# Designing an antibody Fv against a PqqD family protein

The target is a PqqD family protein from an Ilumatobacteraceae bacterium.

Target sequence: MTAERRLPATMPRKRDQVMVAEFDTELVVLVPEHRQAHHLDDGLSLVLDSCDGETPTAQIVTEVTDGTGETVRDVERWLAGSIEVLHNLNMLEADAAWTSAD

Starting Fv, numbered sequentially along each chain: VH: QVQLVQSGAEVKKPGASVKVSCKASGYISILDYINWVRQAPGQGLEWMGWILPSRGRTNYAQKVQGRVTMTADTSTSTAYMDLRSLRSDDTAVYYCARHIIVIYGLPSPKELVWGQGTTVTVSS VL: DIVMTQTPLSLSVTPGQPASISCKSSQSIVREYGPTRLYWYLQKPGQPPQLLIYEVSNRYSGVPDRFSGSGSGTDFTLKISRVEAEDVGIYYCMQSSFTPFTFGQGTKVEIK

Predicted starting complex, target first:
């Protein structure tokens, strides 16, 4: 069984060690361990910008649902997937649920 | 239907400033960015910049860099464009246009809406 | 800056006949991620621009199917299969793939 992926109650927190540059509405992120820049599309950029460790994930889901007209379920899946991508790129602070999954 | 309603026409002297407002009839979300575009009499459309209201991020066209400030008040769903040090060649109709960022992996955004325009006349 | 060049700058069309407008960018506007942000607008006299086509080929809500967009890379086309009186105005292409966002010069379409 792989670690289960579910939407956390609040947005995770971006690591202070990553360097972020703006490129139009998108972000380019340098992760020290990788020694290369990662160009995030608009969706991942929006999610990383929201990774303040405080914003409820339900708030993000509501705003994206309202803006796209997609179902809550599809938006939740997209947000959870996006957080997973950012986590796997080592851009997020570890939280208890994810550190224990290793 | 989301609508954008802009403030009324302005007549200004060279050297003055103008602040145009753009009020959305609906909620401005984290997906929204507001573009400002102007059109001088008998001319084509010229992009001036955008603001991402939820984050306060802006991007300004080089021609107006240093003279323009774009702001937003999300509590009132209103964006503002402040253009300073006006010249006669700033005479134009100024439009705001609401765009939604495209999220790869979700269906396309719905509405790309323009305000009715605000005529700004700069004359001595 | 990416220059968007429209041809022709003016079209006079017999009602019911097709029209075609070309828009060429000075460099590729294809993005590494996501769709190419090439848009077509129609501006009628005294009105703001109204969206016809978004992201190269997608018709905006309420736009008749006689309008179609196509293209890739640097070459884009708007086609009107049968021009009607309500289609009169100035057509603009616009790219928002890269800042600064830029418009073509416009193509005036008129009847007769």
């Amino acid at each position: 069984m792989t670690a289960e992926r579910r939407l956390p109650a609040t947005m995770p927190r971006k690591r202070d060690q990553v360097m972020v540059a703006e490129f139009d509405t998108e972000l380019v992120v340098l992760v020290p361990e990788h020694r290369q820049a990662h160009h995030l599309d608009d969706g991942l950029s929006l999610v990383l910008d929201s990774c303040d460790g405080e914003t409820p994930t339900a708030q993000i889901v509501t705003e994206v649902t309202d803006g796209t007209g997609e179902t809550v379920r599809d938006v939740e899946r997209w947000l959870a997937g996006s957080i997973e991508v950012l986590h796997n790129l080592n851009m997020l602070e570890a939280d208890a649920a994810w550190t224990s999954a290793d | 239907q989301v609508q954008l309603v802009q403030s009324g026409a302005e007549v200004k002297k060279p050297g003055a400033s103008v602040k145009v407002s753009c009020k959305a009839s609906g909620y401005i979300s984290i997906l929204d960015y507001i573009n400002w575009v102007r059109q001088a009499p008998g001319q084509g459309l010229e992009w001036m910049g955008w603001i991402l209201p939820s984050r306060g991020r802006t991007n300004y066209a080089q021609k107006v860099q240093g003279r323009v400030t774009m702001t937003a008040d999300t509590s009132t769903s209103t964006a503002y464009m402040d253009l300073r040090s006006l010249r006669s060649d700033d005479t134009a109709v100024y439009y705001c246009a609401r765009h939604i960022i495209v999220i790869y992996g979700l269906p396309s955004p719905k509405e790309l809406v323009w305000g009715q325009g605000t005529t700004v006349t700069v004359s001595s | 800056d990416i220059v968007m060049t429209q041809t022709p700058l003016s079209l006079s069309v017999t009602p019911g006949q097709p029209a075609s407008i070309s828009c060429k960018s000075s460099q590729s506007i294809v993005r590494e991620y996501g769709p190419t942000r090439l848009y077509w607008y129609l501006q009628k006299p005294g009105q703001p621009p109204q969206l016809l086509i978004y992201e190269v080929s997608n018709r905006y809500s309420g736009v008749p199917d006689r309008f179609s967009g196509s293209g890739s890379g640097t070459d884009f086309t708007l086609k009107i299969s049968r021009v009607e009186a309500e289609d009169v105005g100035i057509y603009y292409c616009m790219q928002s793939s890269f800042t600064p966002f830029t418009f073509g010069q416009g193509t005036k379409v008129e009847i007769k």

Every structure and binding effect described here is predicted by computation, not measured.

## Heavy I100N

Heavy Ile100, in CDR-H3, only grazes target Gly67. What happens when it becomes a polar asparagine?

Result: Predicted affinity increases, and this variant becomes the template. Asn100 has no stable contact with the target. Elsewhere, heavy Arg55 gains a hydrogen bond to the target's Thr25 backbone, while heavy Ile30 and Lys110 lose contacts. Any benefit seems indirect.

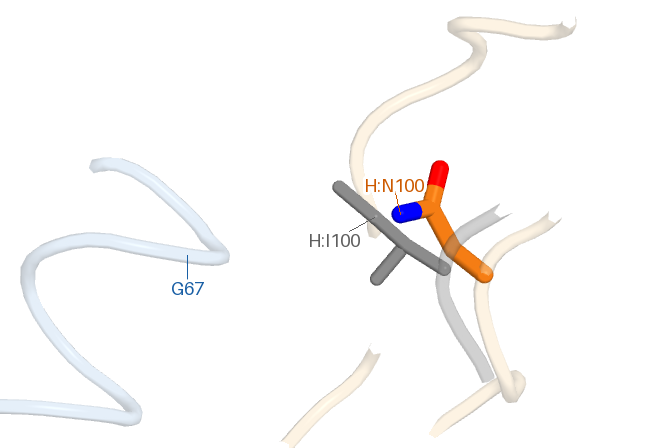
Heavy I100N near target Gly67, with the old side chain in gray, the new one in orange and the target in blue. Each close-up shows one of several predicted models, with close polar atoms joined by dashes; the discussion ignores those that don't recur across predictions.

## Heavy I101V + I103M + light F98L

Heavy Ile101 lies against target Asp42 and Leu46, heavy Ile103 against Gly43 and Trp78, and light Phe98 against Phe23. Can other hydrophobic residues stand in for them?

Result: The variant ranks far worse, and no reliable complex is predicted. These sites may need a close fit as well as nonpolar character, though the blame cannot be divided among the mutations.

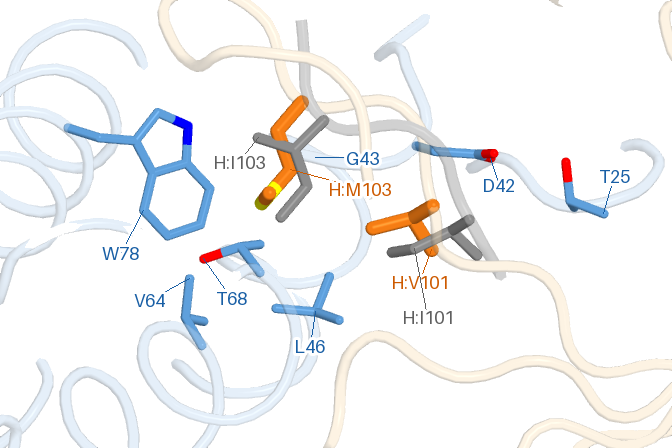
Heavy I101V and I103M with the surrounding target residues, including Asp42, Gly43, Leu46 and Trp78.

## Heavy Y33F + N100V + P107N

Heavy Tyr33 and Asn100 make no lasting target contact, while Pro107 rests on target Glu70. What follows from making the first two less polar and the third more so?

Result: Predicted binding is about the same, so the template stays. Phe33 meets target Thr25, Val100 brushes Gly67, and Asn107 forms a backbone hydrogen bond with Glu70. Heavy Arg55 loses its bond to Thr25 and heavy Ile101 its contact with Leu46, so gains and losses may cancel.

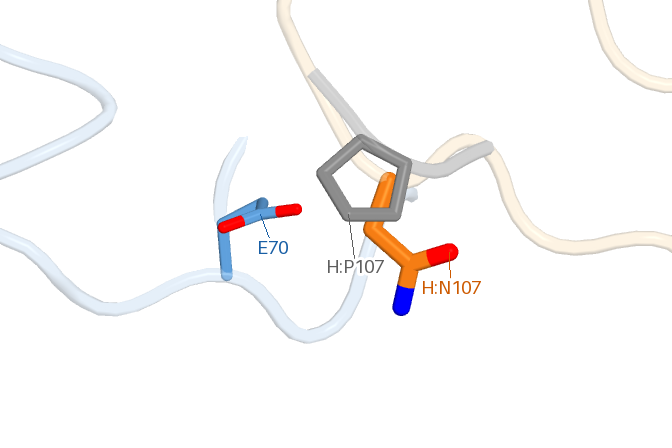
Heavy P107N beside target Glu70.

## Heavy T58N + P107N + light R37K

Heavy Thr58 skims target Glu22, heavy Pro107 sits against Glu70, and light Arg37 forms a salt bridge with Asp42. How does P107N fare with these partners?

Result: The combination is computed to be favorable, and all three mutations enter the template. Asn58 still skims Glu22, and Lys37 preserves the salt bridge. Asn107 makes its backbone hydrogen bond with Glu70, which heavy Leu106 now touches too. Replacing proline frees a backbone NH and may let the loop settle, but no mutation can be credited alone.

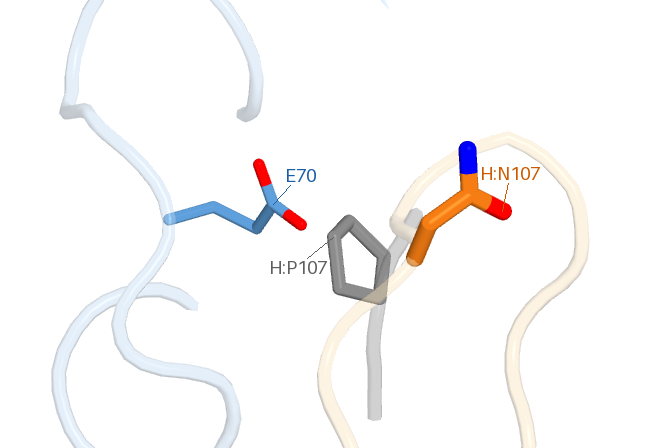
Heavy P107N and target Glu70.

## Heavy Y27E + I103W

Heavy Tyr27 hydrogen-bonds to target Asp66, and heavy Ile103 nestles against Gly43 and Trp78. What do an acid and a large aromatic ring do in their places?

Result: This is a much poorer predicted binder, with no dependable placement on the target. Glutamate could be repelled by Asp66, and tryptophan may not fit where isoleucine does. Either could be responsible.

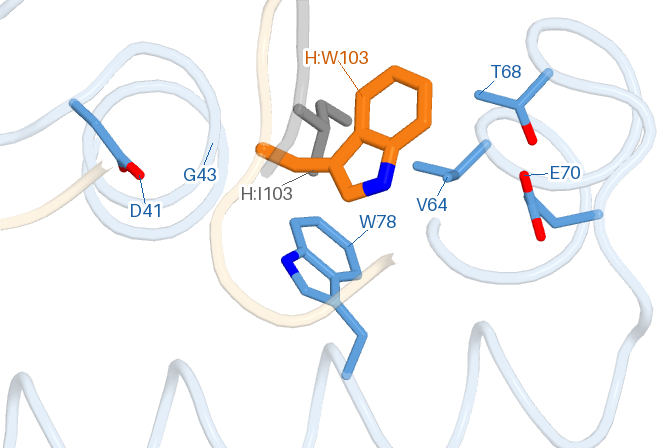
Heavy I103W among target residues including Gly43 and Trp78.

## Heavy R55Q

Heavy Arg55, in CDR-H2, forms a salt bridge with target Asp49, lies along Leu46 and hydrogen-bonds to the Thr25 backbone. Can neutral glutamine do the same job?

Result: Predicted affinity decreases, and Arg55 stays. Gln55 keeps only a packing contact with Asp49. Heavy Arg57 takes over the bond to Thr25, which suggests that the missing charge and reach account for the loss.

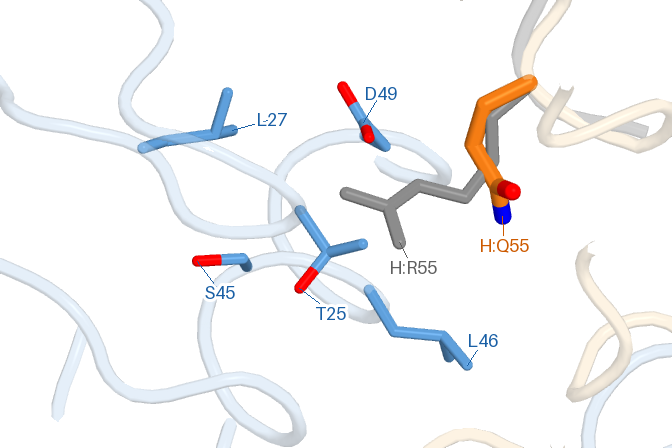
Heavy R55Q with target Thr25, Leu27, Ser45, Leu46 and Asp49.

## Heavy R55M + R57K + I103V

Heavy Arg55 and Arg57 both pair with target Asp49, and Arg57 also pairs with Glu22. Heavy Ile103 contacts Gly43 and Trp78. How do methionine, lysine and valine compare?

Result: Predicted binding is far weaker, and the modelled complex is too uncertain to read contacts from. Methionine removes a charge, lysine offers fewer hydrogen-bond donors than arginine, and valine is shorter than isoleucine. Any of these might contribute.

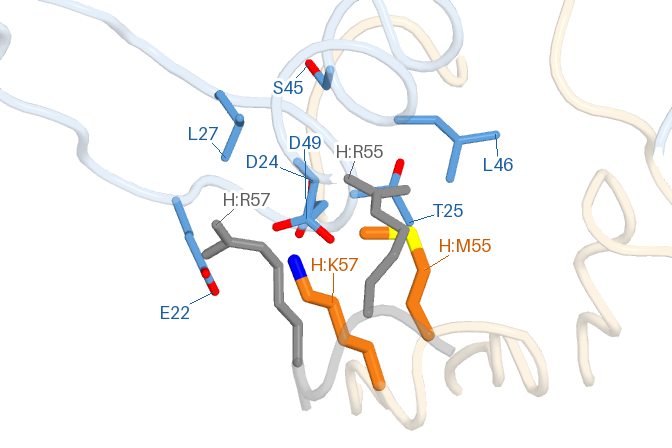
Heavy R55M and R57K near target Glu22, Thr25, Leu46 and Asp49.

## Heavy E111K + light F101Y

Neither heavy Glu111 in CDR-H3 nor light Phe101 in CDR-L3 holds a consistent target contact. What comes of reversing one's charge and giving the other a hydroxyl?

Result: The variant ranks better and is the new template. Light Tyr101 touches and hydrogen-bonds to target Asp24, and heavy Trp50 bonds to it too. Light Thr99 loses its backbone bond there, and light Lys37 its salt bridge to Asp42. Lys111 makes no steady contact, though its charge may suit this acidic target. The two effects cannot be separated.

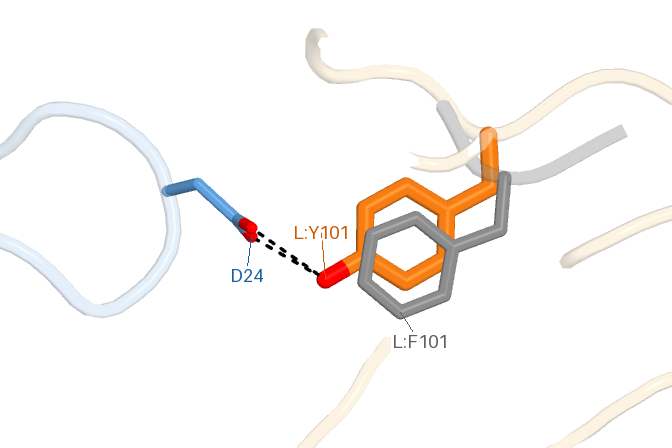
Light F101Y beside target Asp24.

## Heavy R57G

Heavy Arg57 forms salt bridges with target Glu22 and Asp49. What if its side chain is removed?

Result: Predicted affinity decreases sharply, and the template is unchanged. Gly57 has no lasting contact, and nearby heavy Leu52 loses touch with target Thr25. The arginine appears to anchor CDR-H2 between the acids, though glycine may also loosen the loop.

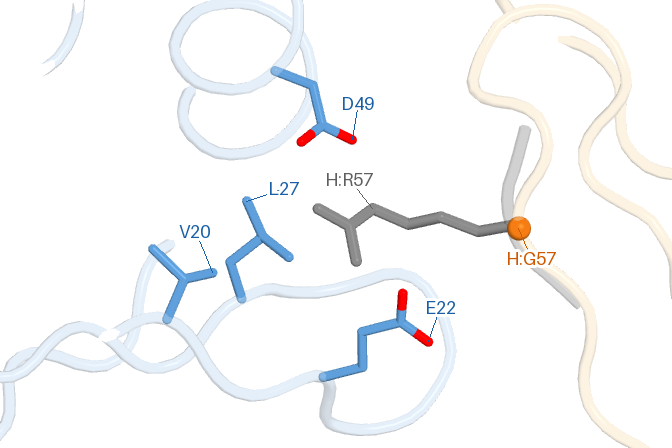
Heavy R57G with target Val20, Glu22, Leu27 and Asp49.

## Heavy R57F + N107D + light S96D

Heavy Arg57 spans target Glu22 and Asp49, heavy Asn107 has its backbone bond with Glu70, and light Ser96 grazes Asp24. How are an aromatic ring and two aspartates received?

Result: The set is computed to be strongly unfavorable. Phe57 lies against target Glu22, Leu27 and Asp49 but cannot form salt bridges. Asp107 keeps the backbone bond while bringing a like charge near Glu70, and Asp96 makes no stable contact. Each change makes the binder more negative, a plausible shared cause.

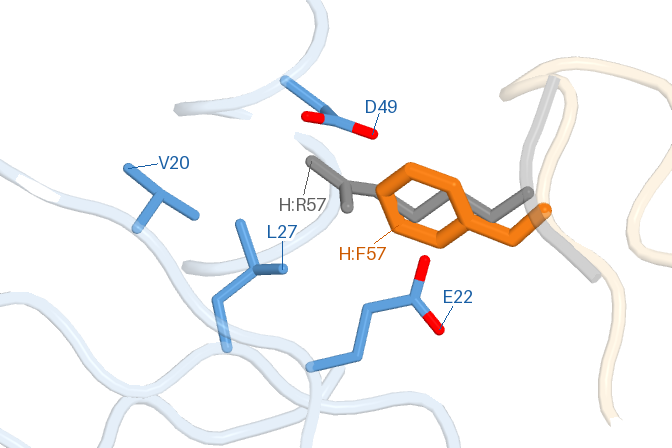
Heavy R57F with target Val20, Glu22, Leu27 and Asp49.

## Heavy Y33L + N107H

Heavy Tyr33 now rests on target Thr25, and heavy Asn107 on Glu70, with its backbone bond. How much do these particular side chains matter?

Result: Predicted affinity is essentially unchanged, and neither mutation is kept. Leu33 and His107 reproduce the old contacts. Both positions seem to allow some variety, as might be expected at 107, where the hydrogen bond involves backbone.

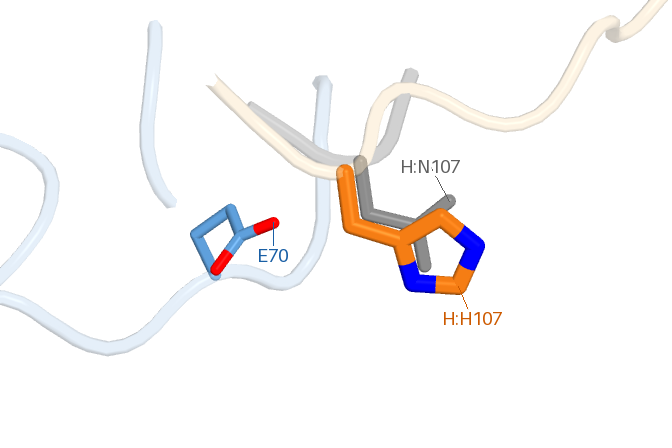
Heavy N107H beside target Glu70.

## Heavy Y33F + R55H

Heavy Tyr33 touches target Thr25, while heavy Arg55 bonds to that residue's backbone, runs along Ser45 and Leu46 and pairs with Asp49. Can phenylalanine and histidine fill these roles?

Result: This variant is a poorer predicted binder and is dropped. Phe33 keeps its contact. His55 touches Asp49 and hydrogen-bonds to target Ser50, but the salt bridge is gone. Given R55Q, the short, mostly neutral histidine is the likelier cause.

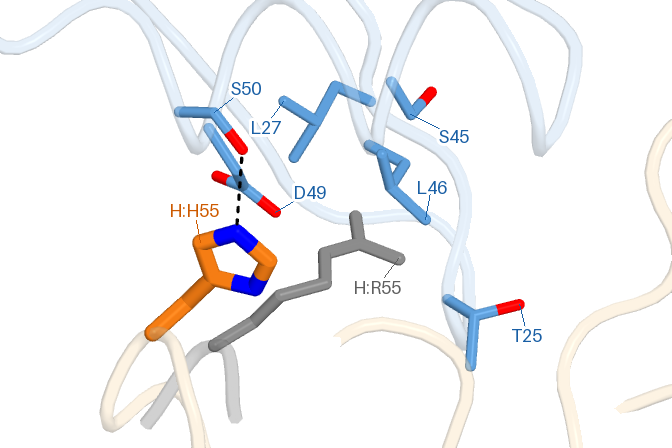
Heavy R55H near target Thr25, Leu46, Asp49 and Ser50.

## Heavy R57E

Heavy Arg57 sits between the carboxylates of target Glu22 and Asp49. What does reversing its charge do?

Result: The variant ranks far below the template. Glu57 loses the salt bridges and lies close to Glu22, while heavy Trp50 and Leu52 lose their packing against target Thr25. Repulsion probably adds to the loss of attraction, and a new salt bridge from light Lys37 to target Asp24 does not compensate.

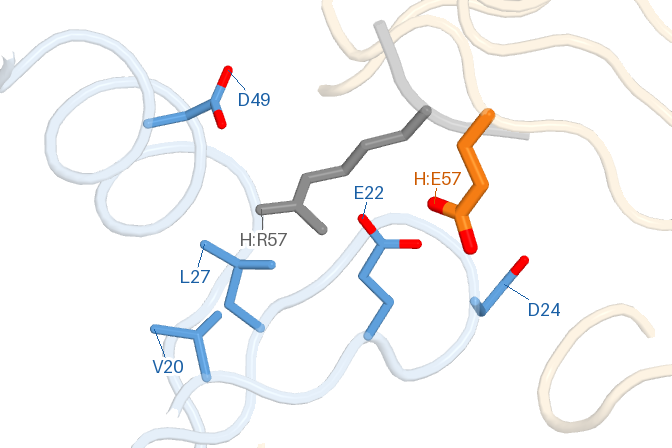
Heavy R57E near target Glu22, Asp24 and Asp49.

## Heavy Y27N + R55L + N107K

Heavy Tyr27 now only brushes target Glu63, heavy Arg55 pairs with Asp49, and heavy Asn107 contacts Glu70. What happens if a positive charge leaves position 55 and appears at 107?

Result: Predicted binding is much weaker, so the template stands. Asn27 has no steady contact, and Leu55 merely touches Asp49. Lys107 keeps the backbone bond but forms no salt bridge with Glu70. Losing Arg55 probably contributes, although the drop exceeds that of R55Q and the other mutations may add to it.

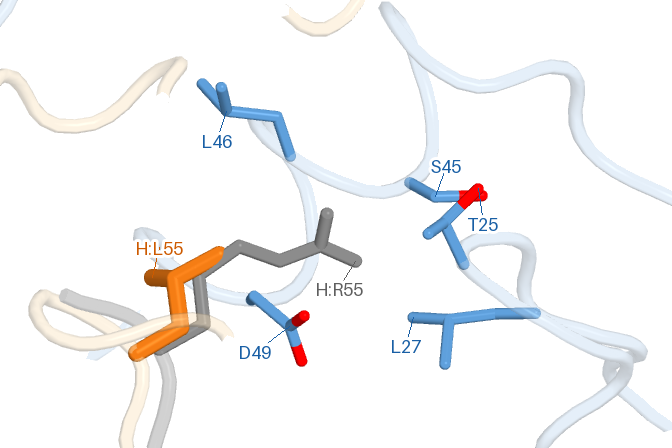
Heavy R55L with target Thr25, Leu27, Ser45, Leu46 and Asp49.

## Heavy L52Y

Heavy Leu52, in CDR-H2, lies against target Thr25. How does a larger, aromatic side chain fare here?

Result: Predicted affinity increases, and Tyr52 joins the template. It touches target Thr25 and Leu46 only lightly, so the contacts do not explain the gain.

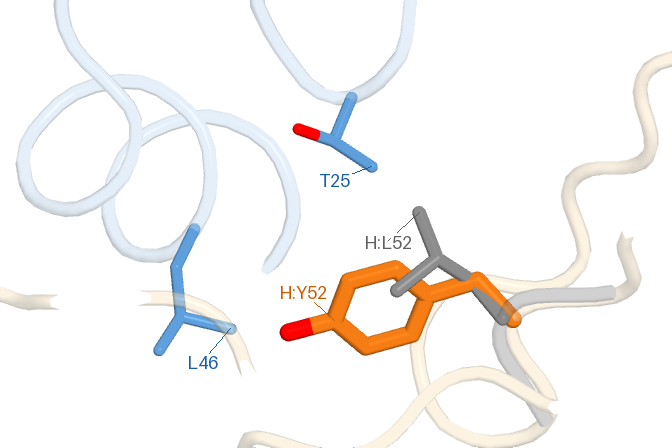
Heavy L52Y with target Thr25 and Leu46.

## Heavy L31M + N107Y + light S97R

Heavy Leu31 rests on target Gly67, heavy Asn107 contacts Glu70, and light Ser97 has no regular target partner. What do longer side chains bring?

Result: The variant ranks worse and is set aside. Met31 reaches target Val64 as well as Gly67, Tyr107 keeps just the backbone bond with Glu70, and Arg97 grazes Phe23. Heavy Ile30 loses Val64 and heavy Ile101 loses Thr25, so the added bulk may disturb existing packing.

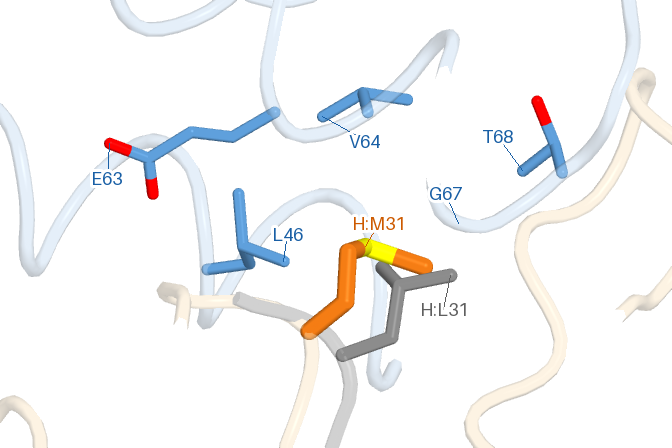
Heavy L31M near target Leu46, Glu63, Val64, Gly67 and Thr68.

## Heavy R57S

Heavy Arg57 is paired with target Glu22 and Asp49. Can a small hydroxyl side chain serve instead?

Result: The mutation is computed to be unfavorable, though less so than glycine or glutamate were on the previous template. Ser57 hydrogen-bonds to Glu22, and heavy Arg55 gains a salt bridge to that acid while leaving target Ser45 and Leu46. This partial repair may soften the loss.

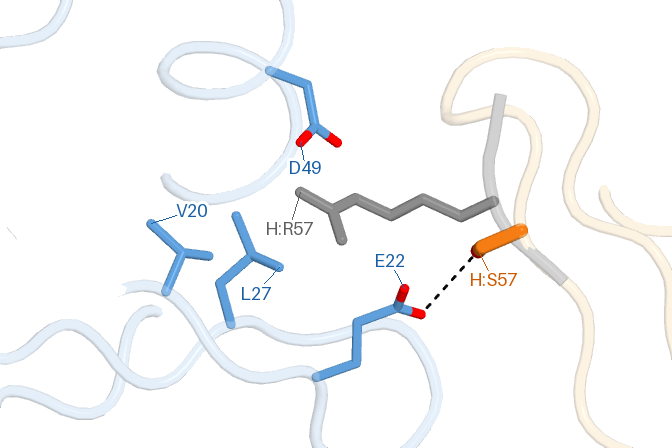
Heavy R57S with target Val20, Glu22, Leu27 and Asp49.

## The final design

The best design is the template reached with L52Y, carrying heavy L52Y + T58N + I100N + P107N + E111K and light R37K + F101Y. It is a far better predicted binder than the starting Fv, and its interface is modelled with confidence.

Final sequence: VH: QVQLVQSGAEVKKPGASVKVSCKASGYISILDYINWVRQAPGQGLEWMGWIYPSRGRNNYAQKVQGRVTMTADTSTSTAYMDLRSLRSDDTAVYYCARHNIVIYGLNSPKKLVWGQGTTVTVSS VL: DIVMTQTPLSLSVTPGQPASISCKSSQSIVREYGPTKLYWYLQKPGQPPQLLIYEVSNRYSGVPDRFSGSGSGTDFTLKISRVEAEDVGIYYCMQSSFTPYTFGQGTKVEIK

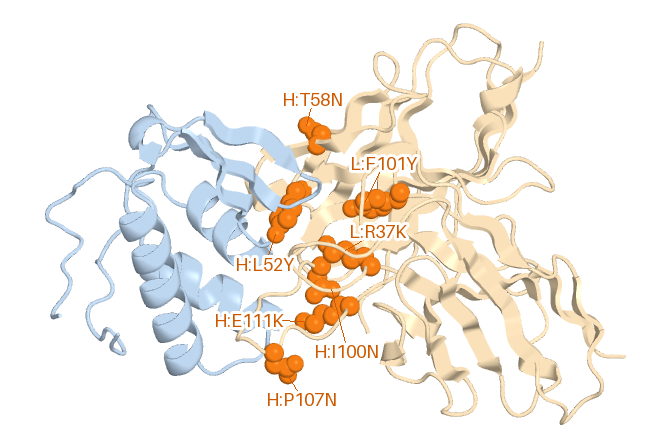
The final complex, with the target in pale blue, the binder in pale orange and side chains that differ from the start as orange spheres.

## What this target wants from a binder

Above all, the predictions favor arginine at heavy 55 and 57, facing target Asp49 and Glu22. Every variant that replaces either ranks worse, and single mutations show that each matters. In the final model, light Arg31 and Lys37 also pair with target Glu26 and Asp42.

They favor keeping the hydrophobic contacts: heavy Ile30 and Ile101 on target Leu46, heavy Ile103 and Leu106 on Trp78, and light Phe98 on Phe23. Every variant that alters Ile103 ranks far worse, although each carries other mutations too.

Around target Asp24, the favored design supplies aromatic hydrogen-bond donors, heavy Trp50 and light Tyr101. Tyrosine at heavy 52 and asparagine at heavy 100 each improve predicted binding without a clear contact to explain it. Heavy 33 and 107 appear more permissive.

The predictions disfavor losing the CDR-H2 charges, placing acids beside the target's carboxylates, and reshaping several packed side chains at once. Neither a new contact nor a positive charge added elsewhere reliably makes up for a lost salt bridge.